Substitutions in a minibinder against a MarR-type protein

The target is an HTH marR-type domain-containing protein from Pseudomonadota.

Target sequence: MTTQSSITTCNCFAIRQAARFVSQLYERHYARAGITAAQFSLLVAIAEAGKAGMAEIAEAMVMDRTTLVRALKPLERDGYVVSEPEGKGSRKLLLTLSASGQQKLSEGVECWKAAQAEYVELVGAERADTLRDMLLAIPTGKAA

Starting binder sequence: SGYLERIYDRLDEIDDRLYDELSKALKEQKKNPSEETMRKIDGLLDAIDDTDAAMARVAYLMEQQ

All structures and outcomes here are computed predictions rather than measurements, and real binding may differ.

If you make Asp16Lys + Tyr19Glu + Lys30Arg in this binder, predicted binding goes down. In the parent, meaning the best design so far, Asp16 on the first helix forms salt bridges with target Arg70 and Lys73. Tyr19 rests against target Arg70, Ala71 and Pro74, and Lys30 lies near target Lys104. The variant cannot be placed reliably on the target. Charge reversal at position 16 is a plausible cause, but this design cannot separate the three substitutions.

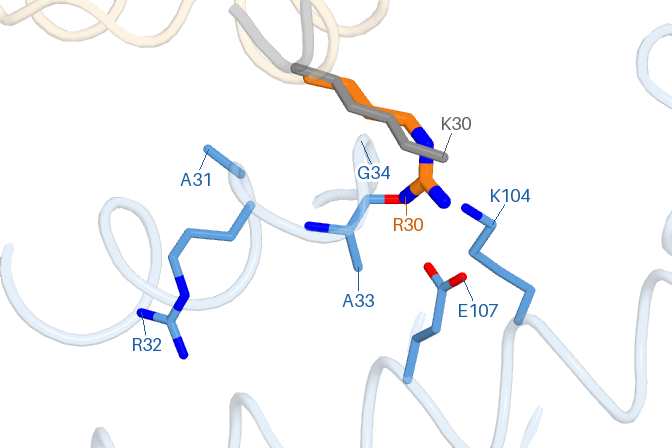
Lys30Arg laid onto the parent's pose near target Arg32, Gly34 and Lys104, with the old side chain gray, the new one orange and target residues blue. These views use one predicted model apiece and draw its polar contacts as dashes; some don't hold up in repeat predictions, and the text doesn't count them.

With Leu22Phe in place, the binder is predicted to underperform the parent. Leu22, on the first helix, sits against target Thr36, and with phenylalanine no dependable bound arrangement emerges. Both side chains are hydrophobic, so the difficulty may lie in fitting a larger, rigid ring into this space.

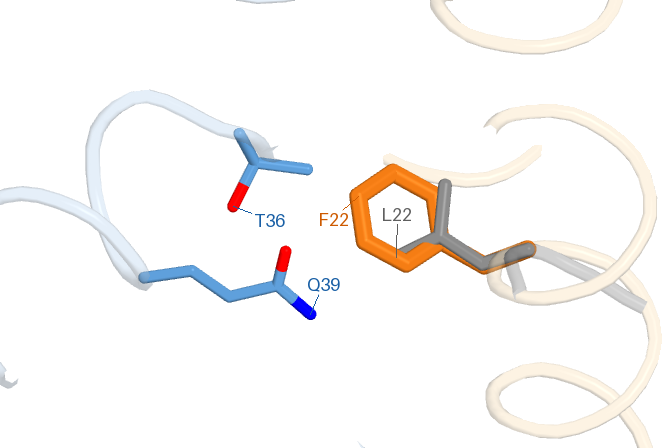
Leu22Phe laid onto the parent's pose beside target Thr36 and Gln39.

Per the model, binding after Asp42Tyr moves upward relative to the parent. On the second helix, Asp42 simply leans against target Gln24. Tyrosine keeps that contact and adds a hydrogen bond to the backbone of the same residue. It also removes a negative charge from the neighborhood of target Glu27, and either effect could help. Tyr42 is carried forward.

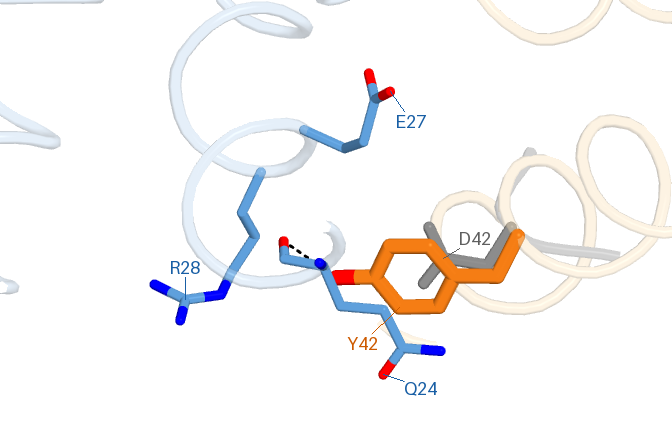
Asp42Tyr with target Gln24, Glu27 and Arg28.

The predicted consequence of Asp15Asn + Asp20Asn + Ser23Asp is weakened binding. All three sit on the first helix. Asn15 still touches target Arg70 but loses the salt bridge, and Asn20 loses hold of target Arg77. Asp23 replaces serine's hydrogen bond to that arginine with a salt bridge, but lies near the like-charged target Asp78. Binder Lys27 also ends up close to target Arg77. The new ion pair probably fails to repay these costs, though no single substitution can be blamed.

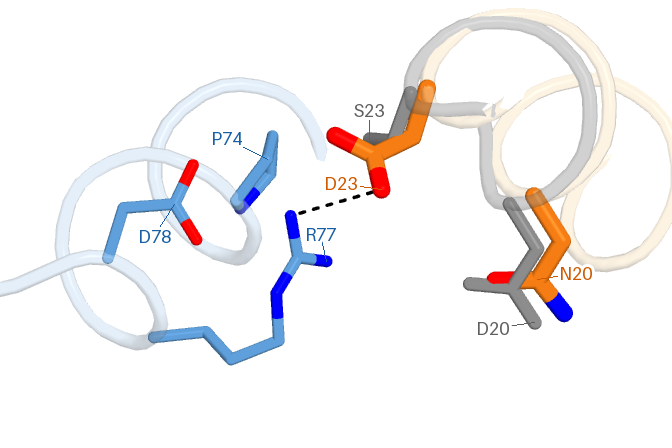
Ser23Asp and Asp20Asn with target Pro74, Arg77 and Asp78.

With Leu26Asn, the modelled binder appears to bind far less tightly. Leu26, on the first helix, lies against the target loop of Gly34, Ile35 and Thr36. The variant has no trustworthy pose. A likely reason is that asparagine offers less nonpolar surface to this loop, and burying an amide is costly unless it finds hydrogen-bond partners.

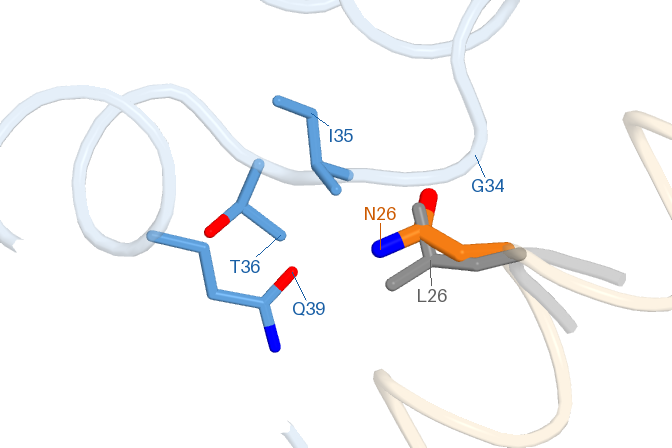
Leu26Asn with target Gly34, Ile35, Thr36 and Gln39.

If you make Tyr8Leu + Tyr42Pro + Leu45His, predicted binding goes down sharply. In the parent, Tyr8 grazes target Thr66, Tyr42 hydrogen-bonds to the backbone of target Gln24, and Leu45 contacts target Glu27 and Thr36. Where the variant would sit is uncertain. Proline lacks the backbone NH that a helix uses, and histidine puts a polar ring at a packing position. Either could upset the second helix, but their effects are not isolated.

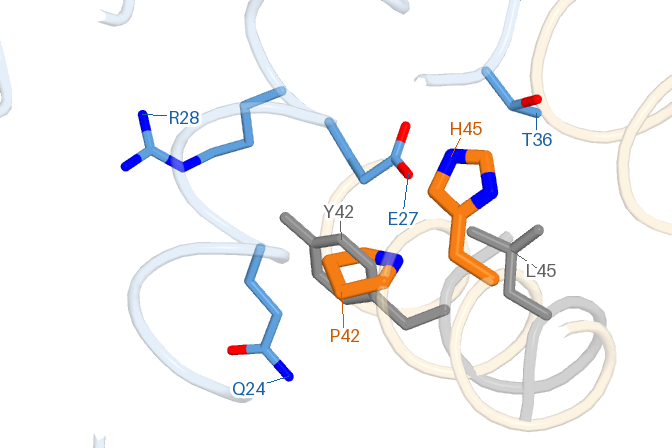
Leu45His and Tyr42Pro with target Gln24, Glu27, Arg28 and Thr36.

With Tyr42Glu in place, the binder is expected to fall short of the parent. Glutamate still rests on target Gln24, but the hydrogen bond to its backbone is gone. Both acidic residues have now fared worse than tyrosine here, which suggests that the hydrogen bond, the absence of negative charge near target Glu27, or both are useful.

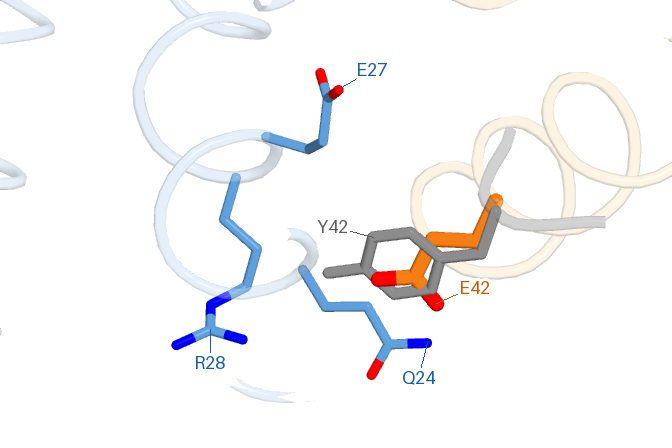
Tyr42Glu with target Gln24, Glu27 and Arg28.

Per the model, binding after Asp46Trp moves downward. Asp46, on the second helix, forms a salt bridge with target Arg20. The tryptophan variant cannot be positioned with confidence, so its contacts are unknown. A bulky, neutral ring presumably makes a poor replacement for a small carboxylate paired with arginine.

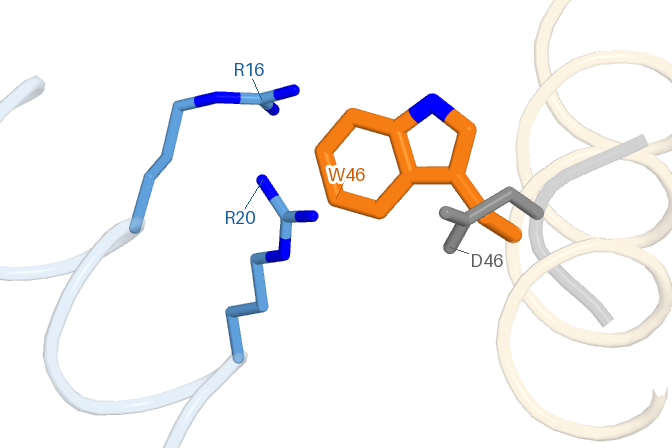
Asp46Trp with target Arg16 and Arg20.

The computed consequence of Asp16Lys alone is weakened binding. In this parent, Asp16 pairs with target Lys73, and the variant yields no reliable complex. Lysine would remove that attraction and bring positive charge toward target Arg70 and Lys73. This substitution is harmful by itself, so it may account for the loss in the first design.

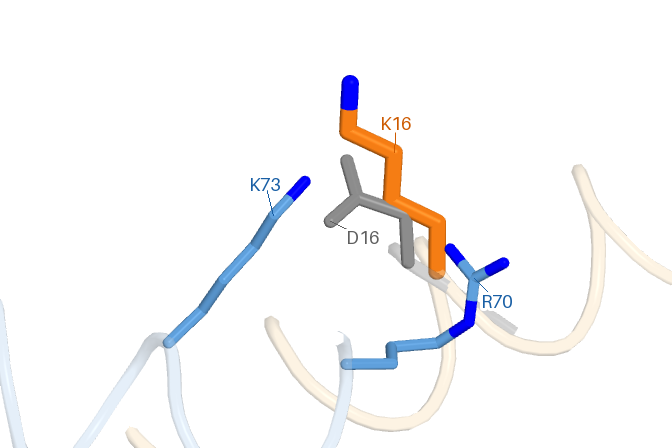
Asp16Lys with target Arg70 and Lys73.

With Tyr19Glu, the binder appears in the prediction to bind about as tightly as the parent. The tyrosine ring lies against target Arg70 and Ala71, whereas glutamate only brushes target Pro74. Binder Asp15 also loses its packing against target Arg70. The contacts do not explain why this costs so little, although an acid may suit such a basic patch. The parent keeps Tyr19.

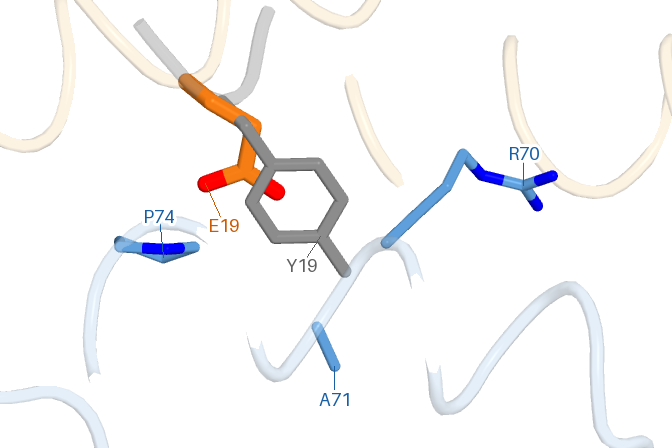
Tyr19Glu with target Arg70, Ala71 and Pro74.

If you make Lys30Gln, predicted binding goes up. Lys30, on the first helix, holds a positive charge close to target Lys104. Neutral glutamine instead hydrogen-bonds to the backbone of target Arg32 and settles against target Ala33 and Gly34. Elsewhere, binder Tyr19 gains contact with target Pro74, and binder Leu26 with target Ala31. Relief of repulsion and a closer fit probably both contribute. Gln30 joins Tyr42 in the parent.

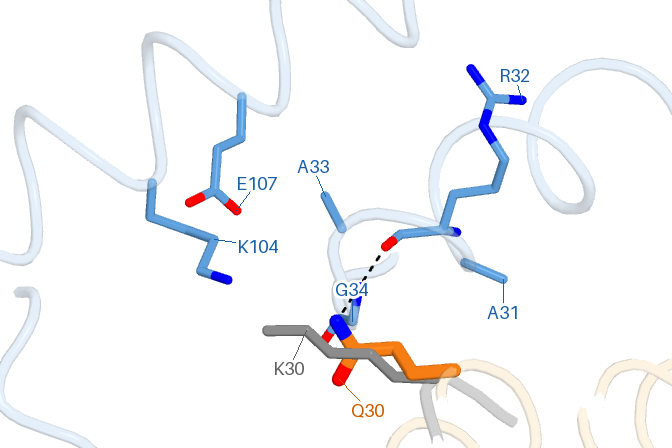
Lys30Gln with target Arg32, Ala33, Gly34 and Lys104.

With Leu45Ile in place, the binder is predicted to outperform the parent. Isoleucine touches the same target residues as leucine, Glu27 and Thr36. Nearby, binder Tyr42 gains contact with target Glu27, while binder Gln30 loses contact with target Ala33. These shifts do not clearly explain the gain, though branching closer to the backbone may improve the fit of the second helix. Ile45 is kept.

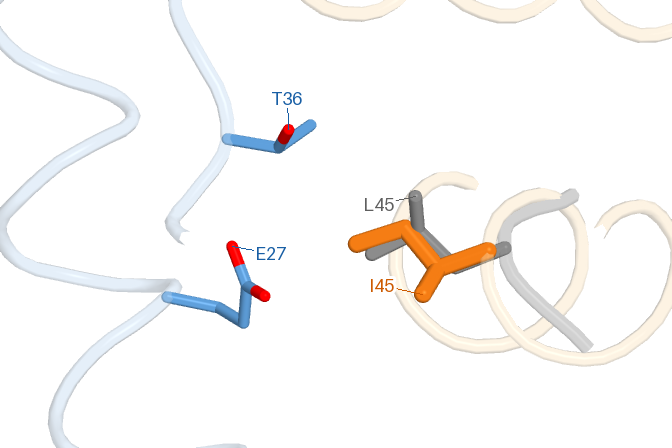
Leu45Ile with target Glu27 and Thr36.

Per the model, binding after Tyr42Gln moves neither up nor down to any clear degree. Glutamine keeps both the packing against target Gln24 and the hydrogen bond to its backbone, while losing contact with target Glu27. The aromatic ring therefore seems dispensable. What tyrosine and glutamine share, and both acids lack here, is neutrality and that hydrogen bond. Tyr42 stays in the parent.

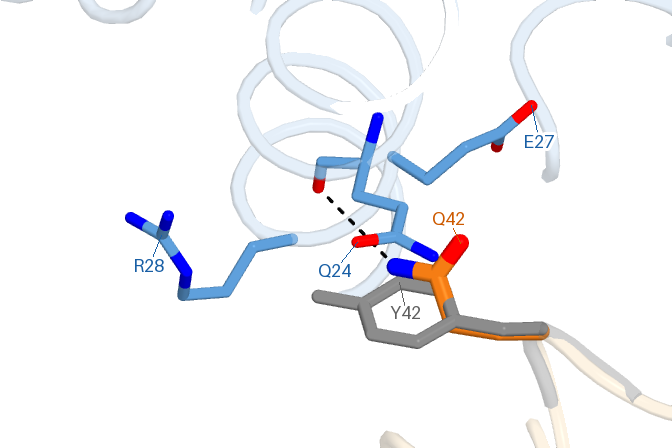
Tyr42Gln with target Gln24, Glu27 and Arg28.

The expected consequence of Leu26Val is greatly weakened binding. Leucine spans target Ala31, Gly34, Ile35 and Thr36, but the shorter valine reaches only Gly34 and Ile35. Binder Tyr19, Met38 and Tyr42 also lose some packing. New salt bridges, from binder Asp12 to target Arg70 and from binder Lys27 to target Asp78, do not rescue the design. Taken with Leu26Asn, this suggests that the site needs both leucine's reach and its nonpolar character.

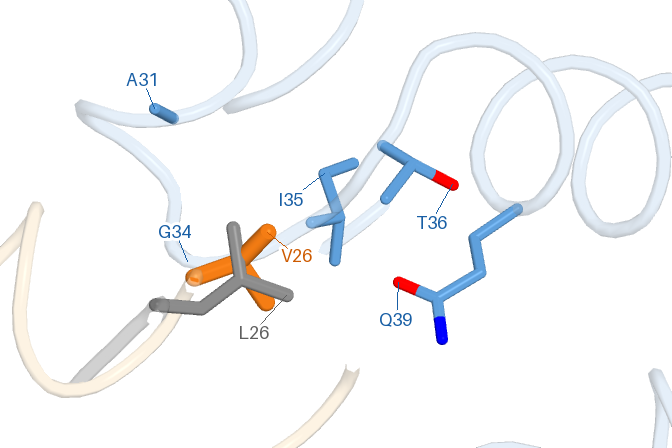
Leu26Val with target Ala31, Gly34, Ile35 and Thr36.

With Gln29Leu, the modelled binder appears to bind much less tightly. Gln29, on the first helix, only skims target Ala31. Leucine makes fuller contact there, but binder Leu26, one turn away, loses its contact with target Thr36. Leu26Val loses the same contact, so the local gain may come at the price of unseating a more important neighbor.

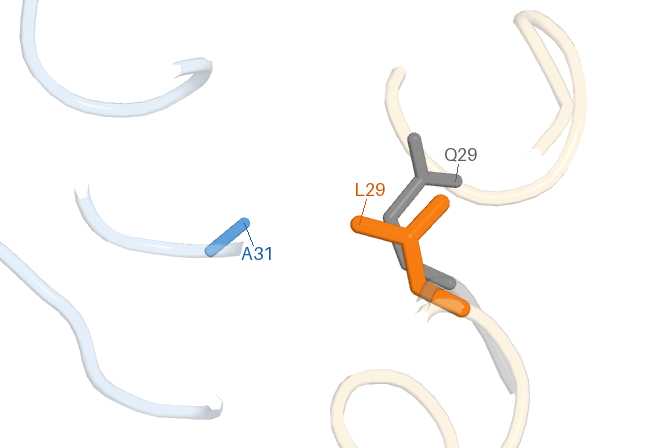
Gln29Leu with target Ala31.

If you make Asp15Gln, predicted binding stays roughly where it is. Asp15 lies against target Arg70 and forms a salt bridge with it, while glutamine offers a hydrogen bond to the same residue. A neutral polar partner seems to serve about as well as a charged one here. The parent is unchanged.

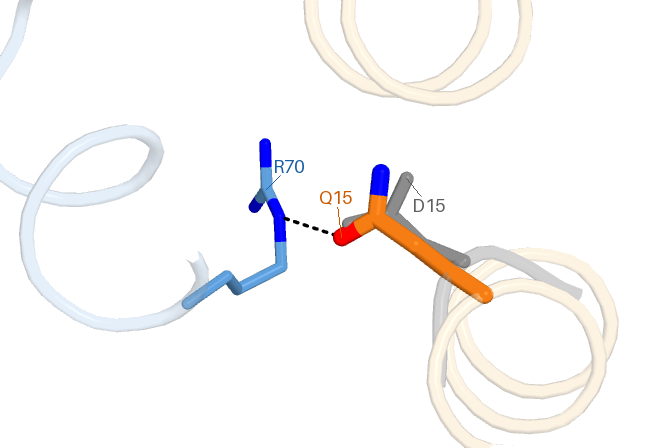
Asp15Gln with target Arg70.

With Ile7Arg + Asp15Asn + Leu22Gln in place, the binder is predicted to outperform the parent. All three lie on the first helix. Position 7 makes no lasting target contact before or after. Asn15 stays against target Arg70 without the salt bridge, and Gln22 touches target Thr36 as leucine does. The contacts do not explain the improvement, and none of the substitutions can be credited alone. All three are carried forward.

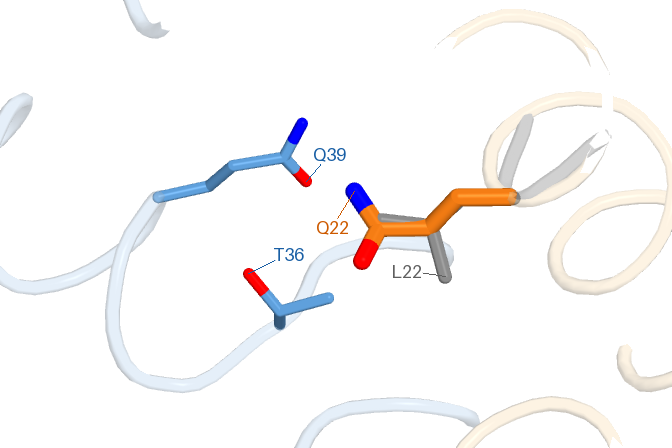
Leu22Gln with target Thr36 and Gln39.

Per the model, binding after Asp52Glu moves downward. Asp52, on the second helix, sits against target Thr67 and forms a salt bridge with target Arg70. Glutamate has the same charge but makes only glancing contact with either. Its extra methylene probably carries the carboxylate out of position, a reminder that an ion pair depends on geometry as well as charge.

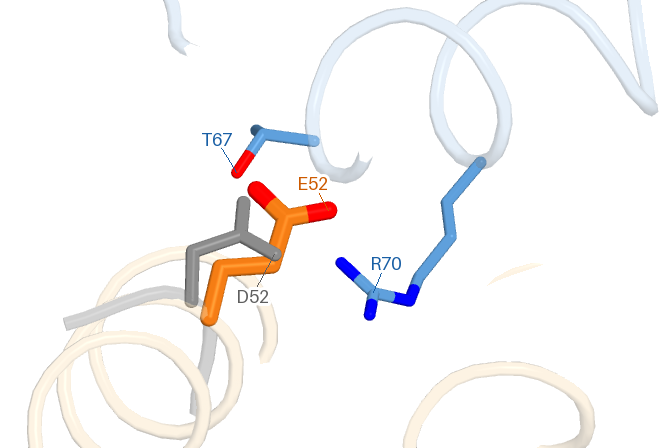
Asp52Glu with target Thr67 and Arg70.

The best design overall carries Ile7Arg + Asp15Asn + Leu22Gln + Lys30Gln + Asp42Tyr + Leu45Ile. It is predicted to bind far better than the starting binder, and its interface is modelled with confidence.

Final binder sequence: SGYLERRYDRLDEINDRLYDEQSKALKEQQKNPSEETMRKIYGLIDAIDDTDAAMARVAYLMEQQ

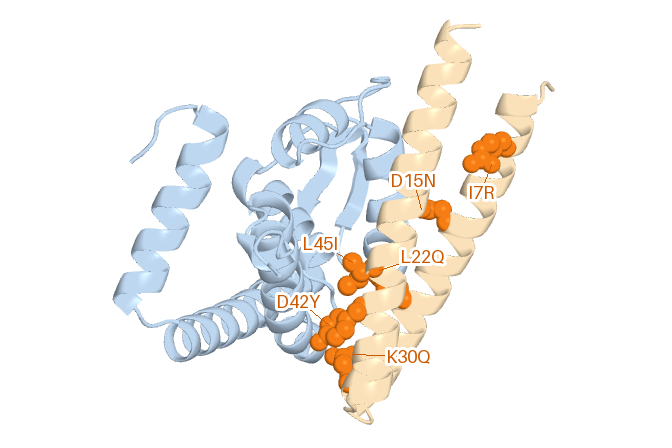
The whole final complex, with the target pale blue, the binder pale orange and the side chains that differ from the start as orange spheres.

The predictions favor a binder that seats Leu26 against target Ala31 and the loop from Gly34 to Thr36. Asparagine or valine there is very costly, as is leucine in place of the neighboring Gln29. Around this center they favor neutral side chains that hydrogen-bond to the target backbone: glutamine at binder position 30 for target Arg32, and tyrosine or glutamine at position 42 for target Gln24. At binder position 45, isoleucine is preferred to leucine against target Glu27 and Thr36.

Facing the target's basic residues, the predictions favor keeping binder Asp16 for target Lys73, Asp46 for target Arg20 and Asp52 for target Arg70. Binder Asp20 and Ser23 engage target Arg77, though neither is tested alone. Binder positions 15 and 19 are more forgiving, accepting glutamine and glutamate respectively, and position 22 accepts glutamine at least in combination.

The binder changes to avoid, on these predictions, are positive charge at position 16, lysine at 30, an acid at 42, a bulky ring at 22 or 46, and a longer acid at 52. Proline within the second helix is also suspect, although it appears only alongside other substitutions.